# Reshaping a minibinder for a YybH family protein

The target, a YybH family protein from Robertkochia: MRRTFLGLFILSGVLLGSCSQEQSTVKPEMLTQEEVTQIRQEIMKHMEGVVEGIETNDPEKLFRDFWRSDSATFFLNGVQMKGFDQIMNGFSQGMETRKNTNLELTAEEIVVLDRHAAMHLAEFTNAMQLANDTTVTVAGYWSAVFKKLDGQWKVVHVHESFNPSE

The starting minibinder, 68 residues in three helices: MLSDEQEEIMAESVELMVEVMLRRNDGKLTEDDIRRLVRFSFATLGYTPTPEEVEEFMRLAREIIRRR

Modelled complex:
Amino acid sequence: MRRTFLGLFILSGVLLGSCSQEQSTVKPEMLTQEEVTQIRQEIMKHMEGVVEGIETNDPEKLFRDFWRSDSATFFLNGVQMKGFDQIMNGFSQGMETRKNTNLELTAEEIVVLDRHAAMHLAEFTNAMQLANDTTVTVAGYWSAVFKKLDGQWKVVHVHESFNPSE
Amino acid sequence: MLSDEQEEIMAESVELMVEVMLRRNDGKLTEDDIRRLVRFSFATLGYTPTPEEVEEFMRLAREIIRRR
């Protein structure tokens, strides 16, 4: 009874489905800043291996910390690879066409989602020399989802896009 | 839509991909294999093809395969 006072607000927006939206009561991650920093460092360490694998055209090194599951996914500029075997096969085939690769990451960011999930985000430029000496330069965006599975950080999903050509 | 330079790069990329994939697949590629290699070549170039551009380079891939 005392909750219904004058109709200043209540008449205009009351109970017609636009009352205060209940905030989720799921507690945010209760990570300390030290834990967040540690997770960021771990993800950066894994990303060093990914970058080295790309620059050396070494698919085993590139995918060392990938989730070896049929559920892993890699979306590359309109190409969908579903399952680790398809991801490995597609990239190993493409890497055989190249002799030199120079990858630069810029605007890198690691978003810690919880104790067992994080994202690595980056802008990149990639200069690739094909086996026939043609050079291709592309730039774009990368998003990688990491999950901690069985005590190890694994990449479970990547979405990579390239900036439009001229 | 493709520049002359991009057309040349696409042709070279498709030729290289055909060579790699034939070696790994005992000299046989399906239509789905050919479409995948063509789309992968466009992705490597950072170019979003039209359906007609995909079919153009699929015809090139089939011709390269036929000549081997």

The site combines a target helix carrying Gly90, Ser92, Gln93, Glu96 and Thr97 with nonpolar strand residues such as Leu76, Val79, Met81 and Leu130. Loops add Asn77, Arg98, Asn132 and Pro164. Below, residues numbered above 68 belong to the target, and the rest to the binder.

All structures and binding outcomes here are computed predictions, not measurements. Each mutant is made from, and compared with, the best design so far: the parent.

## Ile9Lys and Arg24His

Problem: Ile9 rests on target Thr134, while Arg24 hydrogen-bonds to Ser92, touches Gln93 and forms a salt bridge with Glu96. What do lysine and histidine do here?

Solution: Predicted binding is reduced, and no reliable pose emerges. Shorter, mostly neutral histidine probably loses the salt bridge, though Lys9 may also contribute.

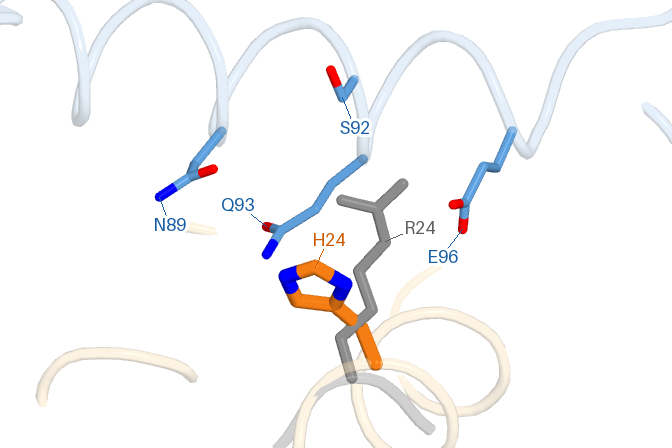
Arg24His beside target Asn89, Ser92, Gln93 and Glu96, with the old side chain gray, the new one orange and target residues blue. In every panel, a dashed line is a polar contact in that particular model; a bond that most other predictions lack is treated as absent in the text.

## Glu12Arg and Arg39Val

Problem: Glu12 in helix 1 hydrogen-bonds to target Asn132 and Thr134, and Arg39 in helix 2 grazes Val79. Does replacing both matter?

Solution: Predicted binding is essentially unchanged, so the parent stays. Arg12 loses the hydrogen bonds, while Val39 settles against Val79 and Leu16 against Asn132, perhaps compensating.

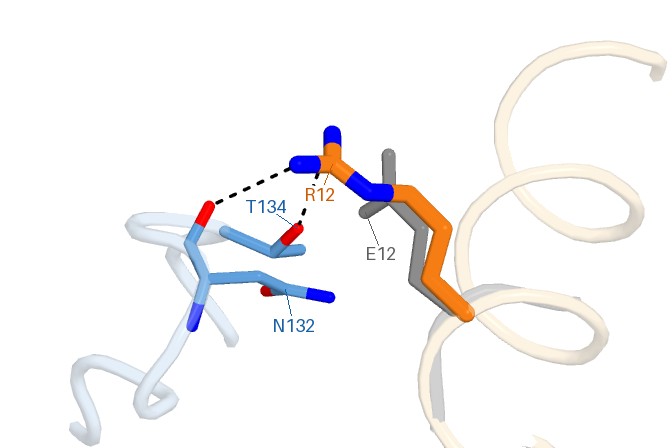
Glu12Arg with target Asn132 and Thr134.

## Val20Tyr and Arg39Met

Problem: Val20 lies against Gln93 and Glu96 on the target helix, and Arg39 skims Val79. How do tyrosine and methionine fare?

Solution: The pair reduces predicted binding. The mutant cannot be placed with confidence, so crowding by the bulky tyrosine is only a guess.

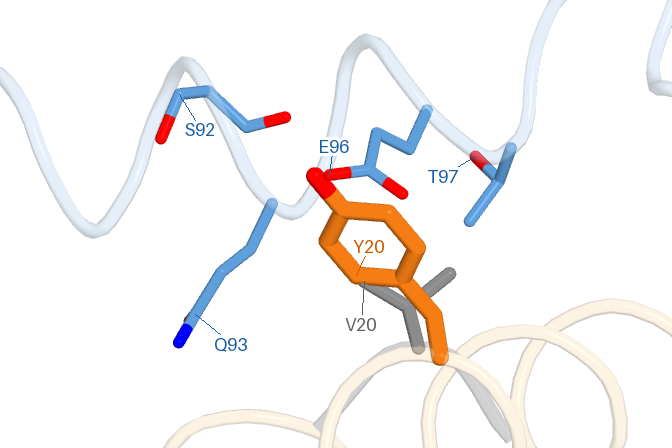
Val20Tyr laid onto the parent's pose, with target Ser92, Gln93, Glu96 and Thr97.

## Phe40Lys

Problem: Phe40 in helix 2 sits against target Leu76, Met81 and Gly90. What happens with lysine there?

Solution: This single replacement reduces predicted binding and leaves the pose uncertain. A nonpolar patch probably cannot repay the cost of stripping water from a charged group.

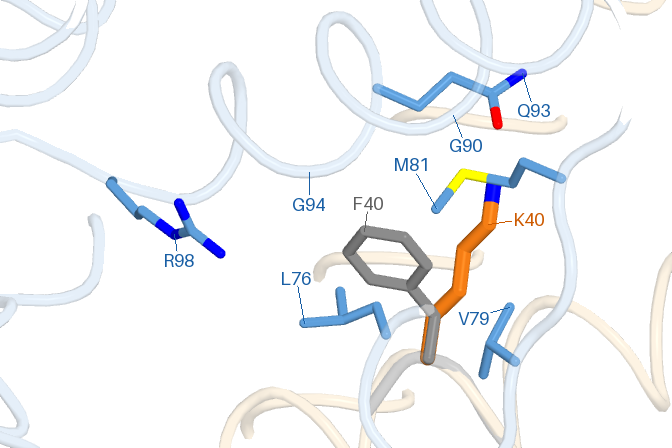
Phe40Lys overlaid on the parent's pose, with target residues including Leu76, Met81 and Gly90.

## Lys28Glu and Asp33Glu

Problem: Neither Lys28, in a loop, nor Asp33, in helix 2, consistently touches the target. What do two glutamates change?

Solution: Predicted binding stays about the same, and the parent is kept. Neither glutamate finds a lasting partner, which likely explains it.

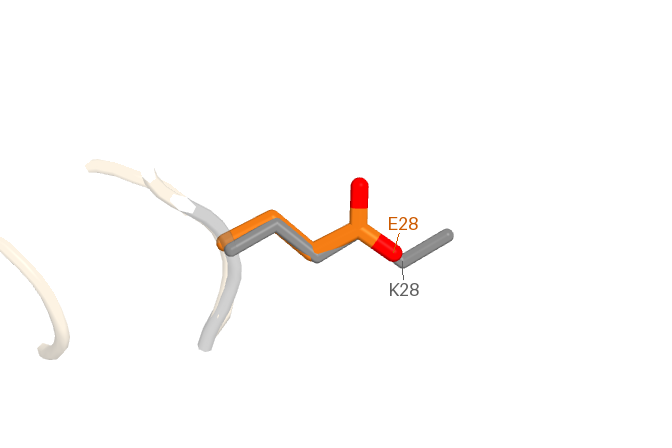
Lys28Glu, with no target residue near enough to draw.

## Glu12Asp and Tyr47Asn

Problem: Glu12 hydrogen-bonds to target Asn132 and Thr134, and loop residue Tyr47 brushes Asn77 and Ser165. What if both shrink?

Solution: The mutant has reduced predicted binding and no dependable pose. Losing Glu12's bonds was tolerated earlier, which hints at Tyr47Asn, but the cause is unresolved.

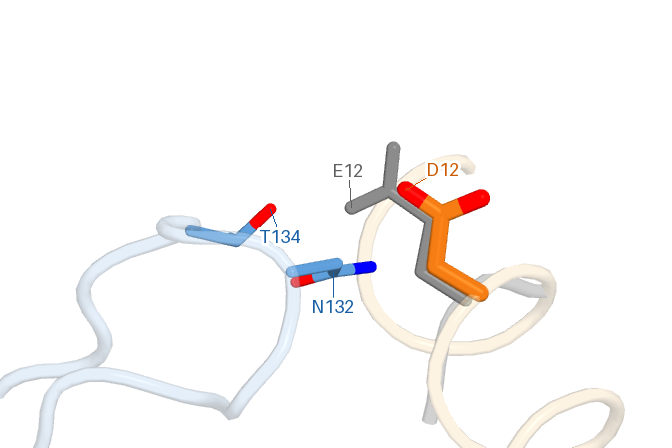
Glu12Asp placed on the parent's pose, with target Asn132 and Thr134.

## Arg24Tyr and Leu45Met

Problem: Arg24 engages target Ser92, Gln93 and Glu96, while Leu45 lightly touches Val136, Val138 and Ser165. What follows from tyrosine and methionine?

Solution: Predicted binding is reduced, with no trustworthy pose to inspect. Tyrosine lacks a positive charge to pair with Glu96, a plausible cause, though Met45 may share the blame.

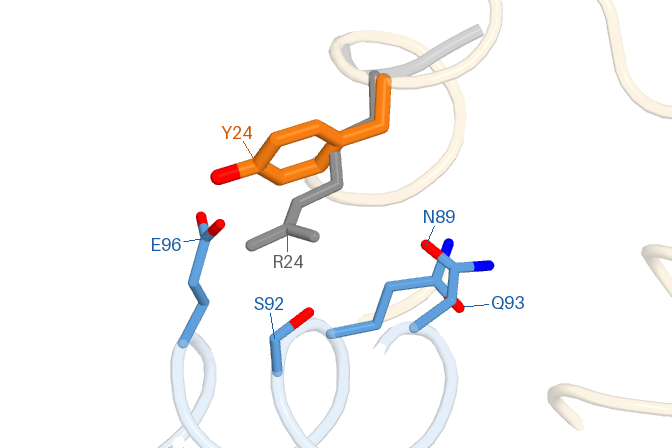
Arg24Tyr laid onto the parent's pose, with target Asn89, Ser92, Gln93 and Glu96.

## Phe40Pro and Thr44Leu

Problem: In helix 2, Phe40 covers target Leu76, Met81 and Gly90, and Thr44 meets Met128. How does the design respond to proline and leucine?

Solution: Predicted binding improves, and this mutant becomes the parent. The pose shifts: Pro40 touches Val79, Met81 and Gly90, while Leu44 reaches Phe91, Gly94 and Met95. Leu37 gains Asn89 and Gln93, and Ile9 leaves Thr134. Proline usually strains a helix, but unlike lysine it keeps this patch nonpolar, and the new packing may outweigh the strain. Neither replacement can be credited alone.

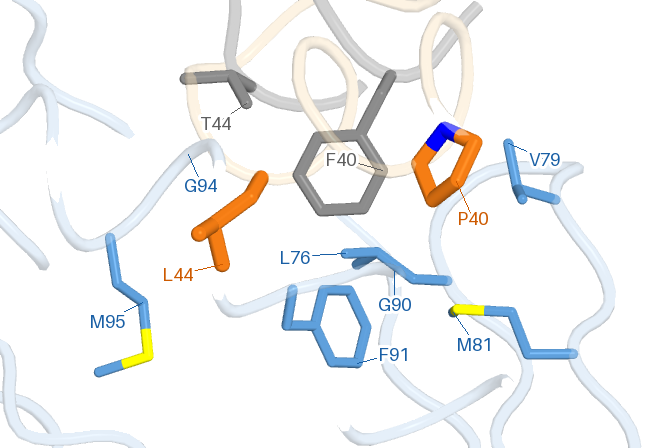
Phe40Pro and Thr44Leu among target Val79, Met81, Gly90, Phe91, Gly94 and Met95.

## Arg36Phe and Pro40Phe

Problem: Arg36 has no consistent target partner, and Pro40, one turn along, touches Val79, Met81 and Gly90. What does phenylalanine at both positions do?

Solution: Improved predicted binding carries both forward. Phe36 takes over Val79, Met81 and Gly90, while the restored Phe40 contacts Leu76, Met81, Gly90 and Phe91. Leu37 gives up its recent contacts. Two rings probably cover this patch more fully, helped by the room that Gly90, lacking a side chain, leaves open. Removing proline may also steady the helix.

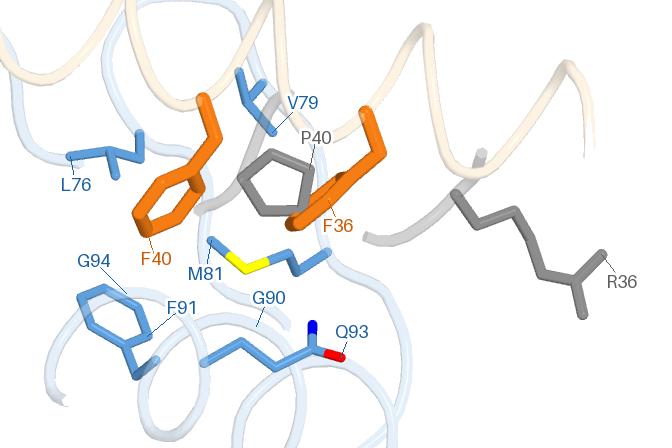
Arg36Phe and Pro40Phe with target Leu76, Val79, Met81, Gly90 and Phe91.

## Leu44Ser

Problem: In this parent, Leu44 leans on target Phe162. What is the effect of a small, polar serine?

Solution: Predicted binding is improved, and Ser44 is kept. It trades the Phe162 contact for a hydrogen bond to target Arg98. With only one replacement made, the gain belongs to serine, whose hydroxyl likely suits the charged neighbour better than leucine does.

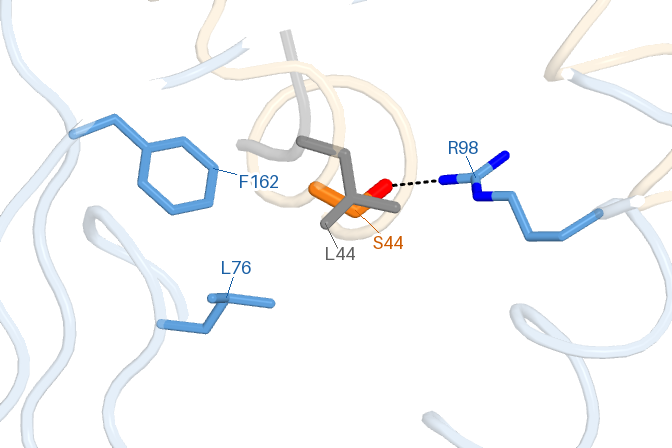
Leu44Ser with target Leu76, Arg98 and Phe162.

## Ser41Thr and Thr48Phe

Problem: Ser41 in helix 2 and Thr48 in the following loop make no lasting target contact. Do threonine and phenylalanine make a difference?

Solution: Together they improve predicted binding and join the parent. Phe48 lies against target Asn77 and Pro164, while Thr41 still has no regular partner. Leu45 gains Leu130, although Glu12 loses its Thr134 bond and Phe40 leaves Leu76. Aromatic rings often stack well on proline, making Phe48 the likelier contributor, but it is not tested alone.

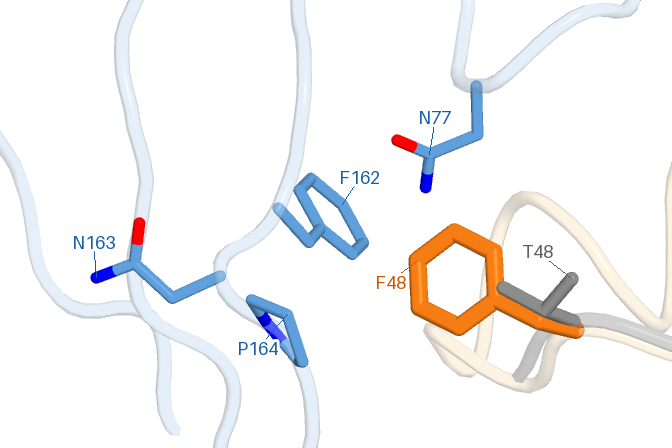
Thr48Phe with target Asn77, Phe162, Asn163 and Pro164.

## Ser13Gly and Arg24Lys

Problem: Ser13 just reaches target Leu130, and Arg24 still holds Ser92, Gln93 and Glu96. How do glycine and lysine compare?

Solution: They reduce predicted binding. Lys24 keeps Gln93 and the Glu96 salt bridge but loses Ser92, and Leu45 slips off Leu130. The missing hydrogen bond may matter, and glycine may loosen helix 1.

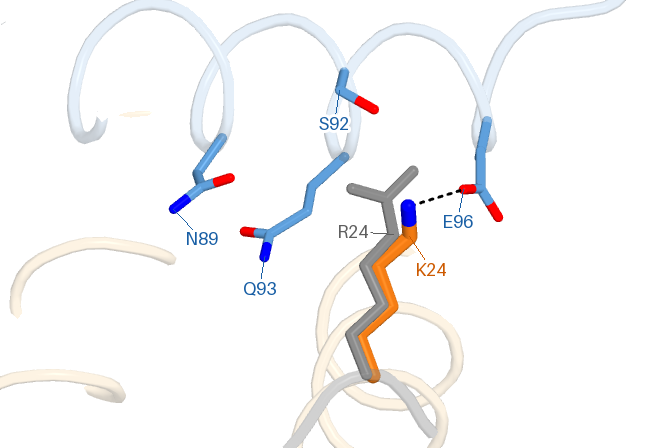
Arg24Lys with target Asn89, Ser92, Gln93 and Glu96.

## Met17Leu and Arg24Lys

Problem: Met17 spans target Gln93, Gly94 and Thr97, near Arg24's partners Ser92 and Glu96. What if Lys24 comes with Leu17 instead?

Solution: Again, predicted binding is reduced. Leu17 misses Gly94, and Lys24 misses Ser92. The repeated loss suggests that charge alone cannot substitute for arginine's hydrogen bonding, though both lysine mutants carry another replacement.

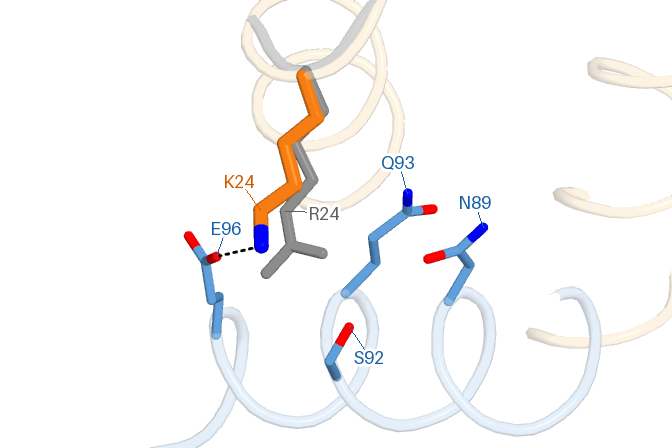
Arg24Lys in this mutant, near target Asn89, Ser92, Gln93 and Glu96.

## Glu55Ala and Ile65Val

Problem: Glu55 and Ile65 sit in helix 3 without persistent target contacts. What does trimming them do?

Solution: It leaves predicted binding roughly unchanged, and the parent stands. The smaller side chains also stay off the interface, presumably why they matter little.

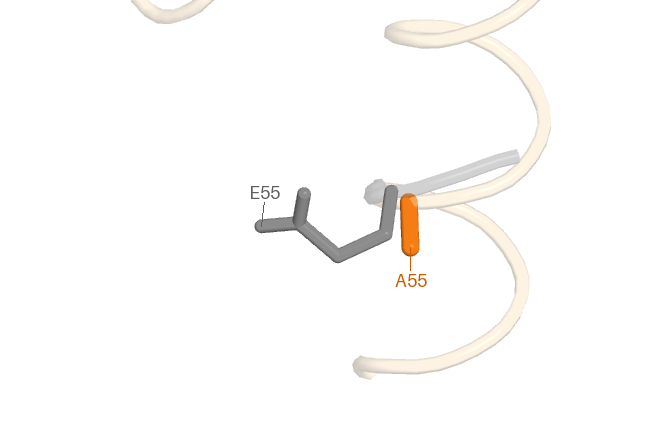
Glu55Ala, with no target residue within drawing range.

## Leu16Ser and Gly46Glu

Problem: Leu16 rests on target Thr97, while loop residue Gly46 grazes Asn77, Val138, Phe162 and Ser165. What comes of two polar replacements?

Solution: Predicted binding is greatly reduced. Ser16 still touches Thr97, and Glu46 meets Val138 and Phe162 and hydrogen-bonds to Ser165, while Leu45 loses Leu130. These contacts do not readily explain so large a drop. Charge beside nonpolar residues, lost glycine flexibility or the loss of leucine's bulk could each contribute.

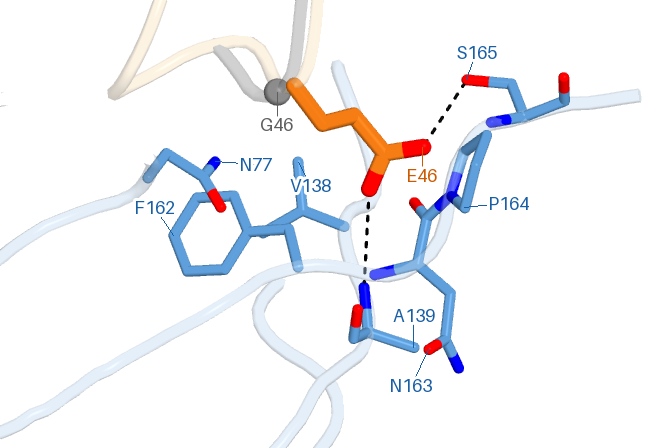
Gly46Glu with target residues including Asn77, Val138, Phe162 and Ser165.

## Arg24Met and Arg39Met

Problem: Arg24 bonds with target Ser92 and Glu96, and Arg39 now hydrogen-bonds to the backbone of Gly78. What happens when both become methionine?

Solution: The result is sharply reduced predicted binding. Met24 touches Gln93 and Glu96 without polar bonds, Met39 only brushes Val79, and Ala43 loses its backbone bond to Asn77. New contacts from Gly46 and Tyr47 to Ser165 apparently cannot offset those losses.

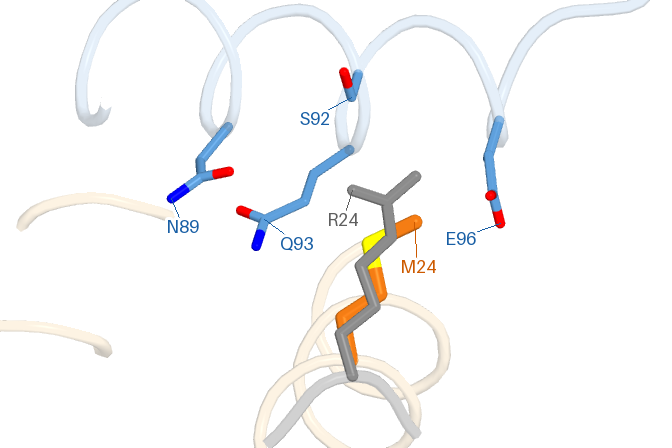
Arg24Met with target Asn89, Ser92, Gln93 and Glu96.

## The final design

The best design is the parent established by Ser41Thr and Thr48Phe, which also carries Arg36Phe and Thr44Ser relative to the start. Its modelled interface is confident, and its predicted binding is greatly improved over the starting design's.

Its sequence: MLSDEQEEIMAESVELMVEVMLRRNDGKLTEDDIRFLVRFTFASLGYFPTPEEVEEFMRLAREIIRRR

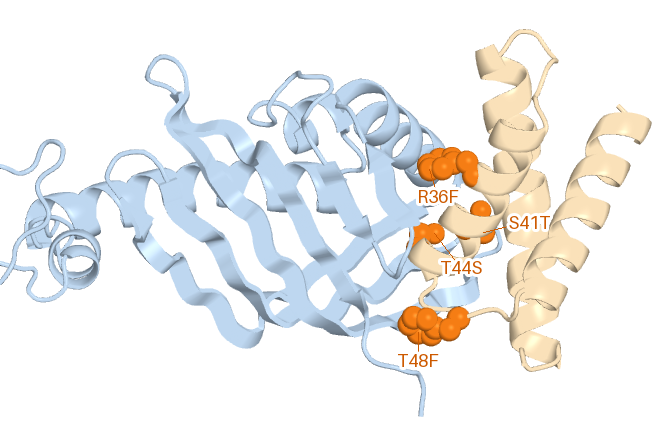
The final complex, with the target pale blue, the binder pale orange and side chains that differ from the start as orange spheres.

## What this target wants

On binder helix 1, the predictions favor nonpolar Leu16, Met17, Val20 and Met21 against the target helix around Gln93 and Thr97. Arg23 and Arg24 pair with target Glu96, and Arg24 also bonds to Ser92.

Along helix 2 and its loop, they favor aromatic rings at 36 and 40 over target Met81 and Gly90, serine at 44 for Arg98, and probably a ring at 48 against Pro164. Arg39 and the Ala43 backbone add hydrogen bonds, while Leu45 covers target Leu130 and Val136.

They argue against lysine at 40 and, less directly because these replacements came in pairs, against replacing Arg24, enlarging Val20, or combining Ser16 with Glu46 or Asp12 with Asn47. The replacements tried at 28, 33, 55 and 65, away from the interface, make little predicted difference.